# Reading a helical binder against a phosphoribosyltransferase, one substitution at a time

How does a small protein hold on to a surface that is greasy in the middle and charged around the edges? That is the problem this site poses. The target, a phosphoribosyltransferase (the chain shown may be one domain of it), offers F90, F103, M105, P106, I108 and I114 as a hydrophobic stretch, with L10 and I18 close by. Around them lie acidic E6, E14 and E24 and basic K116. A binder has to bury oily side chains against the first group and place suitable charges near the second.

Target sequence: MNWKIECDALFDPEWFTISQMIMEVSQPFREAHGVPRGGVKLGNLLKQYGTKKEEDPICIIDDVLTTGGSMIEYAETEFENENVIGWVVFARTQLPQWVDALFRMPYIDEEGRIVKMIGINS

The starting design is a minibinder with three helices. Helices 2 and 3 face the target, while helix 1 lies away from it.

Starting design: WRRARRAVRELERRYGNPELARLARELAAEVARRIPRVSSGSPEVFDRLAGIILRYFDELGEELRR

Predicted complex (target, then binder):
């Protein structure tokens, strides 16, 4: 499945719209940081919304969550001992507790069944 | 938007999986309802986002056929 190429088909107007959708529902965050490479463009767009307040968490951003390993590794490597939240545009599997997604996609389990993970984050 | 609705009907016809088609229609409809509420949204932006989601469902359908 070539999901990375699909996100690469998005241009500035789509990314601006995605950033606005996130900001309508997101809790405040101190700084936004995108996971290289897929999260960098959205992370840069979200940087302007950082509160710079120490009580607010760091927001870690990726475009697609497949396993969450990259986001977890990034948080542990770059923001150890920080309070963190996360955002992805598309989640293809179960989200870590601290990560929200705009679009939660169904996926196929080991038995070949569609596992439902549906909806836009409320 | 009309292209997304046609793509959902195509998915249902091609794969014969009514649950897959229903999930795709529900997500596409939710996207279409929610995106116009943001100030930067345009019909072209909404169509591209919906198109990406529907391509994801098409890839799921191909995987289920295997």
């Amino acid at each position: 499945m070539n999901w990375k190429i699909e996100c690469d088909a998005l241009f500035d107007p789509e990314w601006f719209t995605i950033s606005q959708m996130i900001m309508e529902v997101s809790q405040p965050f101190r700084e936004a940081h995108g996971v290289p490479r897929g999260g960098v463009k959205l992370g840069n767009l979200l940087k302007q919304y950082g509160t710079k307040k120490e009580e607010d968490p760091i927001c870690i951003i990726d475009d697609v969550l497949t396993t969450g390993g990259s986001m977890i590794e990034y948080a542990e490597t770059e923001f150890e001992n920080e309070n963190v939240i996360g955002w992805v545009v598309f989640a293809r599997t179960q989200l870590p507790q601290w990560v929200d997604a705009l679009f939660r996609m169904p996926y196929i389990d080991e038995e070949g069944r569609i596992v439902k993970m549906i909806g836009i984050n409320s | 938007w009309r292209r997304a609705r046609r793509a959902v009907r195509e998915l249902e016809r091609r794969y014969g999986n009514p649950e897959l088609a229903r999930l795709a229609r529900e997500l596409a409809a939710e996207v279409a309802r929610r995106i116009p509420r943001v100030s930067s949204g345009s019909p072209e932006v909404f169509d591209r986002l919906a198109g990406i989601i529907l391509r994801y469902f098409d890839e799921l359908g191909e995987e289920l056929r295997r």

All structures and outcomes here are computed, not measured: each effect is read from the score a structure prediction model gives the interface. Each mutant is compared with the current lead, the best design so far.

## L27V

L27 sits on helix 2. What happens when this leucine becomes valine, equally oily but shorter? The mutant scores level with the starting design, which stays the current lead. L27 packs against the target's F103 and M105, whereas V27 only grazes R104. Elsewhere the binder's F57 picks up M105, which may offset the loss.

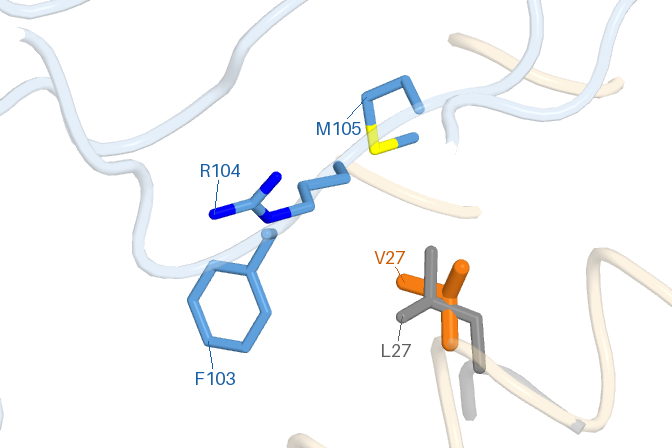
Close-up of L27V with target residues F103, R104 and M105; the old side chain is gray, the new one orange and the target blue. Dashes in these pictures mark polar contacts in a single prediction; the discussion ignores those that don't recur across predictions.

## E63A

Near the end of helix 3, does it matter if E63 gives up its charge and most of its length to become alanine? The mutant performs about as well in silico as the lead, which is kept. E63 lies against I108; A63 rests on W3 instead. The binder's S40 also loses its hydrogen bonds to T17, and I35 its contact with M21. Perhaps the glutamate's charge adds little beside an oily isoleucine.

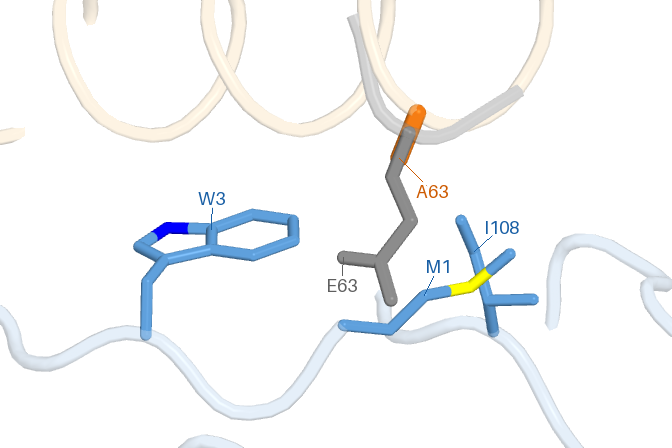
Close-up of E63A with target residues M1, W3 and I108.

## W1M

The binder's first residue, W1, is in a loop. Can methionine replace this large aromatic ring? This substitution is predicted to strengthen binding by a large margin, and M1 is carried forward in the new lead. Yet neither W1 nor M1 has a steady target contact. Elsewhere L23 gains I114 and I35 gains T17, while S40 loses its hydrogen bonds to T17. These shifts don't explain so large an effect.

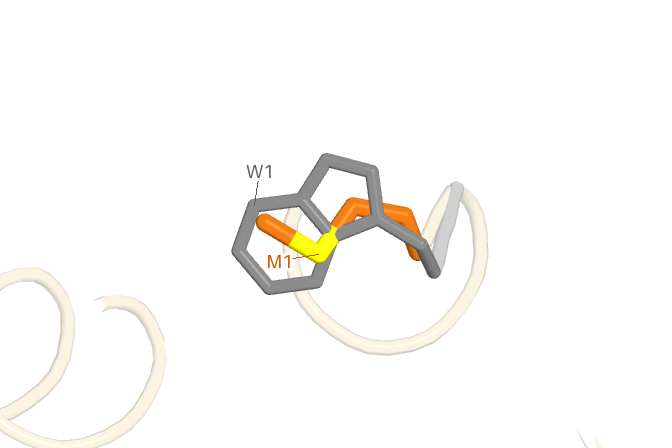
Close-up of W1M, with no target residue near enough to be drawn.

## E30I with L64M

What if E30 on helix 2 becomes oily isoleucine while L64 on helix 3 becomes flexible methionine? The double mutant scores far below the current lead and is dropped. E30 had only light contact with L102 and N121, and I30 merely brushes F103. M64 keeps I108 and adds I114. Meanwhile R34 loses its hydrogen bond to the backbone of L102, and L23 loses I114. The pair can't be split here, so neither substitution takes the blame alone.

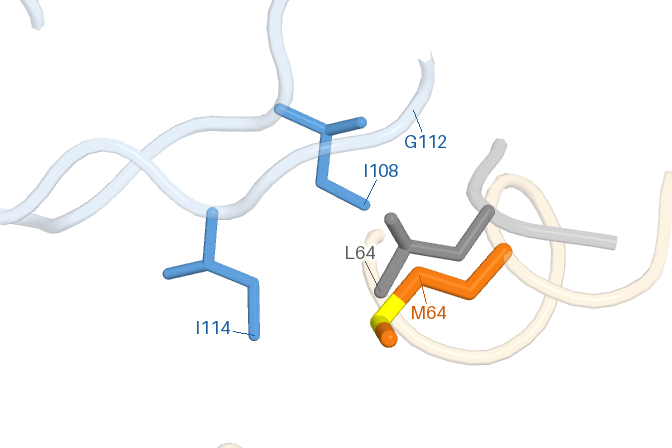
Close-up of L64M with target residues I108, G112 and I114.

## E30L

And if E30 changes by itself, this time to leucine? The mutant is predicted to bind far more weakly than the lead, which stands. L30 actually gains packing, against G119 and I120, and R34 forms a salt bridge with E24. Against that, R34 again loses its bond to the backbone of L102, L23 loses I114 and I35 loses T17. The likely lesson is that a negative charge suits position 30 better than extra oily surface.

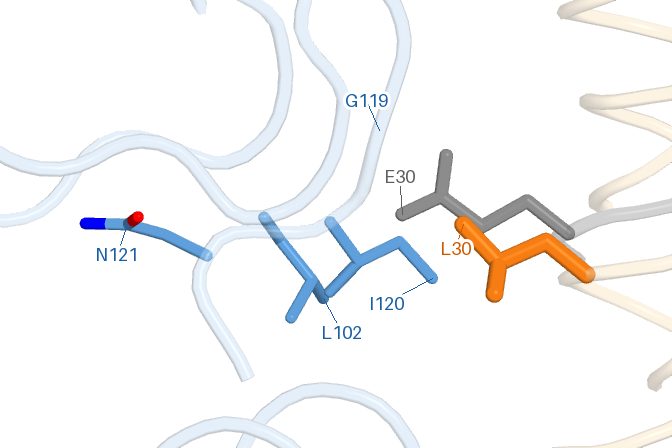
Close-up of E30L with target residues L102, G119, I120 and N121.

## L27Y with L60F

Would larger aromatic side chains serve better at L27 on helix 2 and L60 on helix 3? Together they underperform the lead badly in silico, and neither is kept. On paper the contacts grow: Y27 reaches R104, M105 and P106 and bonds to the backbone of R104 and M117, while F60 adds Y107 and I114 to P106 and I108. L23 and I35, however, lose I114 and T17. The added bulk may disturb the surrounding fit, though the contacts don't prove it.

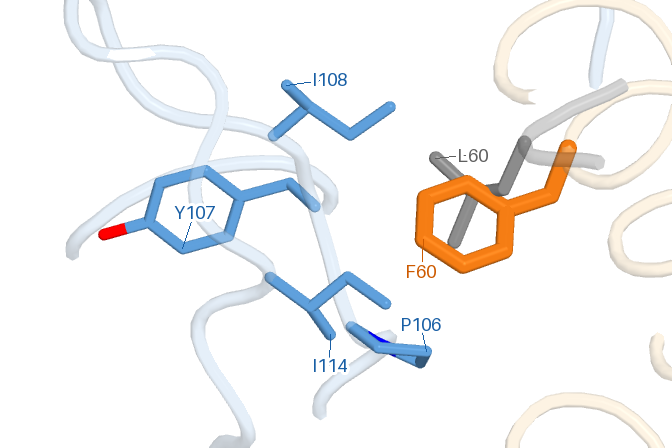
Close-up of L60F with target residues P106, Y107, I108 and I114.

## L27V, now alongside M1

Does valine at position 27 behave the same way in the current lead, which carries M1, as it did in the starting design? Here the mutant scores far below the lead and is set aside. L27 rests on M105, and V27 finds no steady partner; I35 also lets go of T17. The shorter side chain probably leaves the oily patch less well covered, and this time F57 does not pick up a new contact with M105. The same substitution can thus carry a different price in a different background.

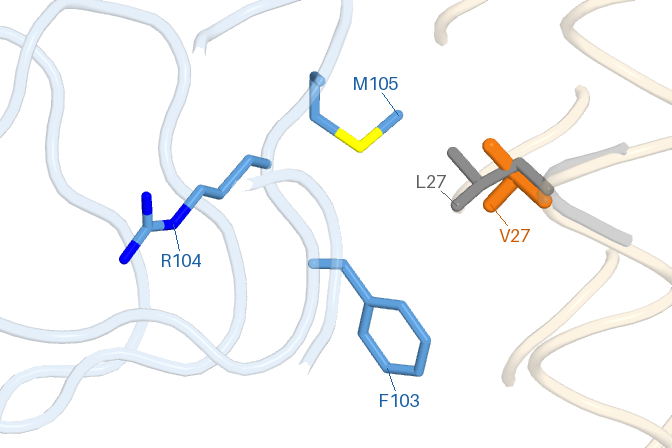
Close-up of L27V in the M1 background, with target residues F103, R104 and M105.

## E19K, E26Y and E59S

What if three glutamates go at once, with E19 and E26 on helix 2 becoming lysine and tyrosine, and E59 on helix 3 becoming serine? The triple mutant is predicted to weaken binding severely, so the lead is unchanged. Before, E26 formed a salt bridge with K116 and E59 lay against M1 of the target; E19 had no steady contact. Afterward the model can't place the binder reliably, so the new contacts can't be read. Losing negative charge near K116 may contribute, but the three effects are inseparable.

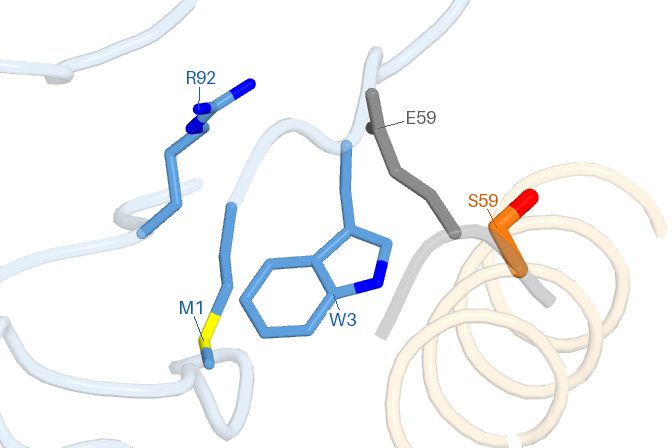
Close-up of E59S with target residues M1, W3 and R92.

## L23I, S39N and F57Y

How does the lead respond to three milder swaps: L23I on helix 2, S39N in the loop after it, and F57Y on helix 3? It falls a long way: the mutant scores far below it and is discarded. I23 keeps P106 and I114 but loses K116. N39 loses a light touch on T17, and Y57 holds P106 while adding M105. I35 loses T17. Most of the packing survives, so the contacts give no clear reason for the size of the drop.

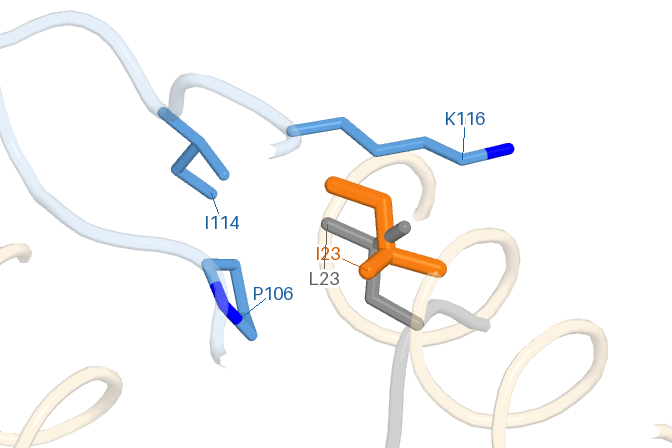
Close-up of L23I with target residues P106, I114 and K116.

## L49I with I52V

Can helix 3 take two branched side chains, isoleucine for L49 and valine for I52? This mutant outperforms the lead in silico, and both substitutions are carried forward. I49 keeps I18 and trades L10 for E14, while V52 holds both L10 and F90, as I52 did. The patch still meets oily side chains, and their slightly altered shapes may fit it better. Which of the two helps more is unknown.

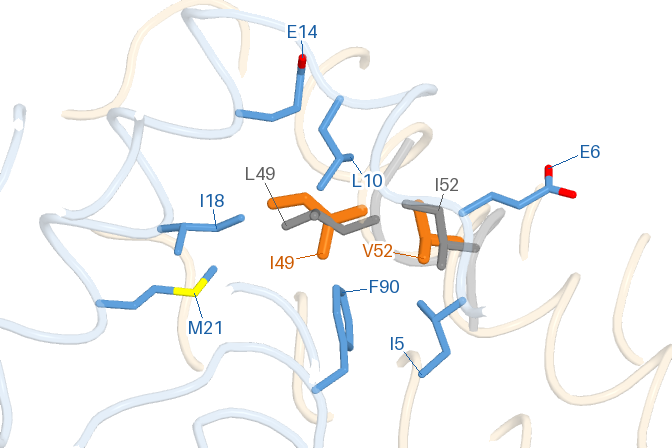
Close-up of L49I and I52V with target residues I5, E6, L10, E14, I18, M21 and F90.

## L23I, L27V and I35N

What follows when helix 2 changes at three places, with L23I, L27V and polar I35N? The mutant is predicted to bind much more weakly, and the lead remains. I23 gains I114 while keeping P106 and K116, but V27 swaps M105 for a faint touch on R104, and N35 trades T17 for M21. Nearby, E30 and R34 form salt bridges with R104 and D100 but give up packing on F103 and M21. The thinner oily contact at position 27 may matter, though it isn't isolated here.

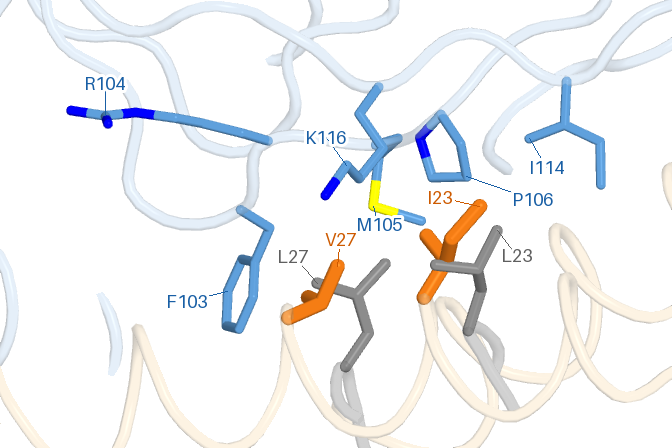
Close-up of L23I and L27V with target residues F103, R104, M105, P106, I114 and K116.

## L20F, L27Q and E59A

Suppose L20 becomes phenylalanine and L27 glutamine on helix 2, while E59 on helix 3 becomes alanine. Does the combination hold up? It underperforms heavily in silico, and none of it is kept. F20 has a looser hold on I114 than L20 had. Q27 exchanges packing on M105 for a hydrogen bond to the backbone of R104, and A59 gives up W3 along with the like charge near E6. A polar side chain at 27 is probably a poor match for this oily region, but the blame is shared.

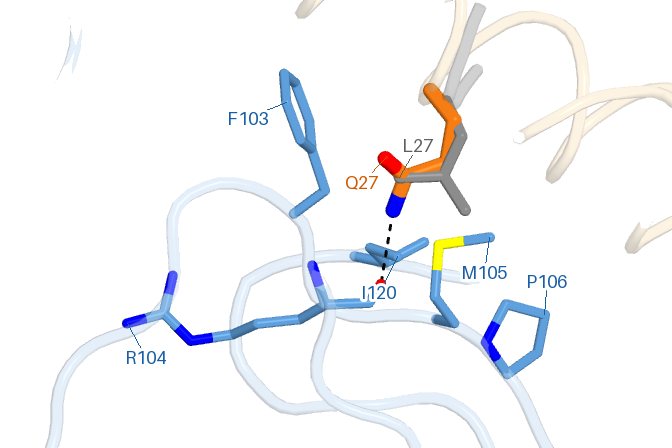
Close-up of L27Q with target residues F103, R104, M105, P106 and I120.

## I35N, P36R and S40G

At the end of helix 2 and in the loop beyond, what do I35N, P36R and S40G do together? The mutant scores above the lead, and all three substitutions are carried forward. N35 only skims T17 and M21, and R36 loses the contact P36 had with Q20. In return, the backbone of G40 bonds to T17, R37 forms a salt bridge with E24, and V38 packs against Q20 and M21. The new pairing of opposite charges may help; no single substitution can claim the gain.

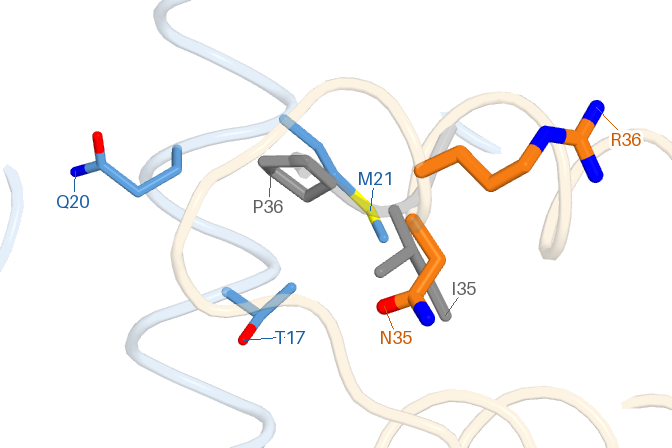
Close-up of I35N and P36R with target residues T17, Q20 and M21.

## L20K with E30H

Would helix 2 accept lysine at L20 and histidine at E30? The model says the pair weakens binding greatly, so the lead stays. K20 loses I114 altogether, whereas H30 keeps F103 and adds G119 and I120. R34 lets go of L102 and F103. A charged lysine is a likely mismatch for oily I114, but the histidine may share responsibility.

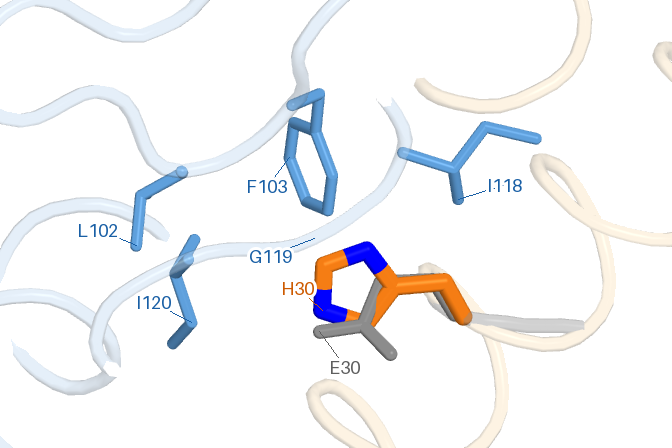
Close-up of E30H with target residues L102, F103, I118, G119 and I120.

## A29D, E59D and E63A

What if A29 on helix 2 gains a charge, E59 on helix 3 is shortened to aspartate, and E63 becomes alanine again? The mutant ranks alongside the lead, which is retained. D29, like A29, has no steady contact. D59 stays against W3, and A63 shifts from I108 to W3. Keeping a negative charge at 59 may be one reason little changes.

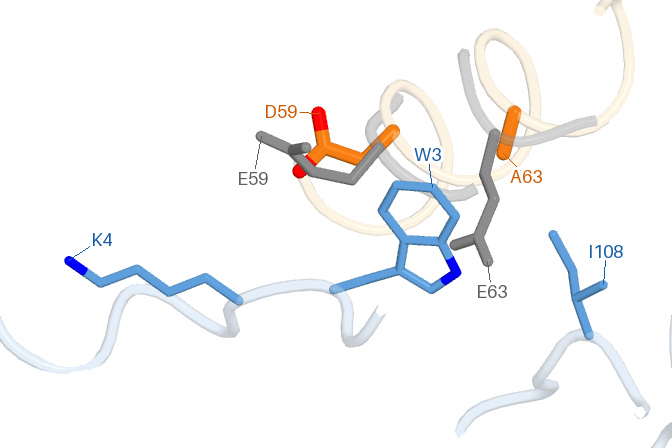
Close-up of E59D and E63A with target residues W3, K4 and I108.

## I49Y with I53K

How does helix 3 fare with tyrosine at I49 and lysine at I53? Very poorly: the mutant scores far below the lead and is rejected. I49 packs on E14 and I18, and I53 on F90, F103 and M105. With both replaced, the predicted placement is too uncertain to read. A charged lysine facing that oily trio is a plausible cause, though tyrosine's bulk may also count.

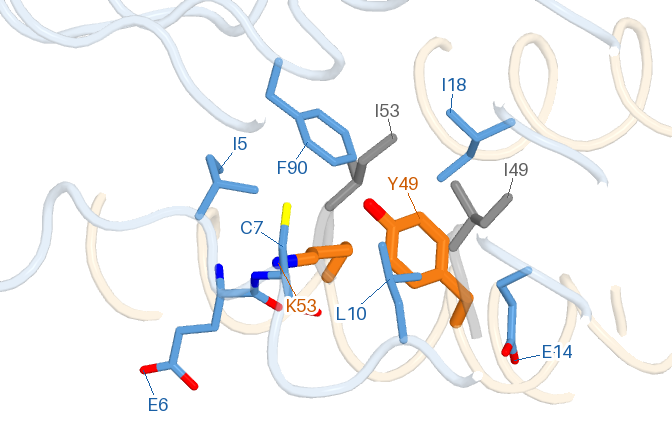
Close-up of I49Y and I53K with target residues I5, E6, C7, L10, E14, I18 and F90.

## L23I with S39A

L23I returns, this time with alanine at S39 in the loop. Is anything gained or lost? The score is essentially unchanged, and the lead is kept. I23 holds P106 and K116 but drops I114, while A39 settles against F16. Isoleucine is still oily, which may be why position 23 tolerates it here.

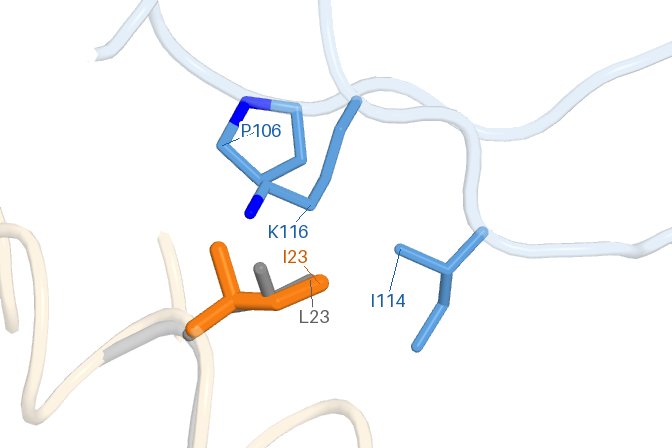
Close-up of L23I with target residues P106, I114 and K116.

## E26D

Does E26 on helix 2 need its full length, or will aspartate do? The mutant matches the lead in silico, without replacing it. E26 forms a salt bridge with K116, and D26 makes no steady contact. The shorter acid probably can't reach as well, yet the prediction attaches little cost to that.

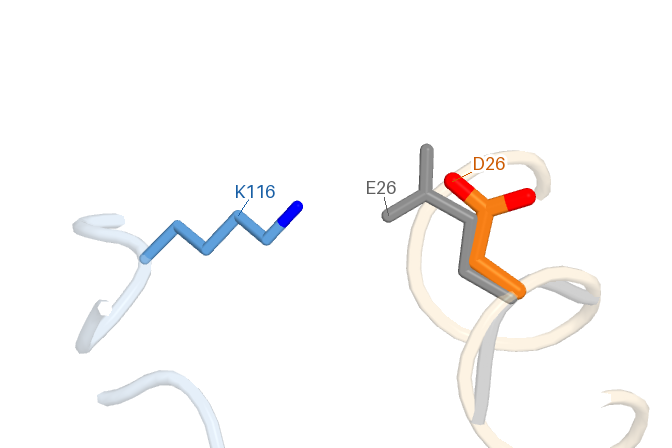
Close-up of E26D with target residue K116.

## R9D

Finally, what does reversing a charge on helix 1, from R9 to D9, do? Almost nothing: the mutant is predicted to bind about as well as the lead, which stands. Neither residue has a steady target contact. S39 and the backbone of G40 gain hydrogen bonds to Q20, and E59 gains one to the backbone of K4, with no visible benefit to the score.

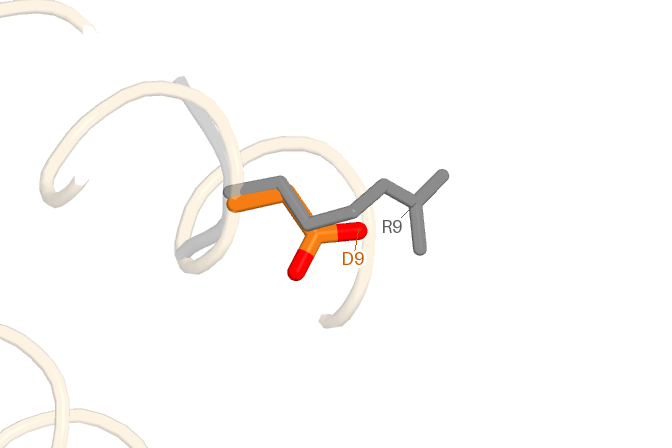
Close-up of R9D, with no target residue near enough to be drawn.

## The final design

The overall best is the lead that came from I35N, P36R and S40G, which also carries W1M, L49I and I52V. It is predicted to bind far more strongly than the starting design.

Final design: MRRARRAVRELERRYGNPELARLARELAAEVARRNRRVSGGSPEVFDRIAGVILRYFDELGEELRR

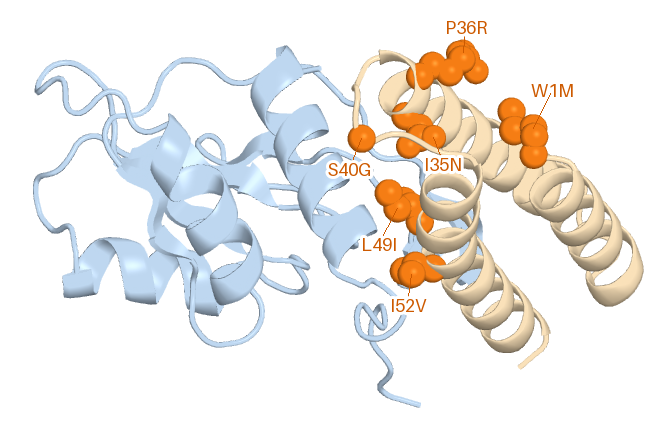
The whole final complex, with the target pale blue, the binder pale orange and the side chains that differ from the start shown as orange spheres.

## What this target wants from a binder

The predictions favor an oily core carried by helices 2 and 3. On helix 2, L20, L23, L27 and V31 cover F103, M105, P106 and I114. On helix 3, V45, I49, V52 and I53 cover the stretch from P13 and I18 through L10 to F90 and F103, while Y56, F57, L60 and L64 cover M105, P106 and I108. V31, V45 and Y56 were never varied, so their importance is inferred from contacts alone.

Leucine looks like the safest choice at position 27: valine was harmless in the starting design but costly by itself once M1 was present, and tyrosine and glutamine appeared only in losing combinations. Position 23 can accept isoleucine, at least beside A39. Position 30 favors glutamate, since leucine alone was costly and isoleucine and histidine appeared only in losing pairs.

At the edges, opposite charges are sensible: R48 faces E14, R37 faces E24 and E26 faces K116. Even so, E26D suggests that losing one such bridge need not hurt. N35, R36 and G40 work as a set, with their separate contributions unknown.

What should a designer avoid? Most of all, lysine pointed at the oily patch, as in the losing mutants with K20 and K53, though neither was tested alone. Extra contacts are no guarantee either, as L30 shows. Positions 9 and 63 appear freer to change, and W1M is a reminder that a large predicted gain can come from a residue that never touches the target.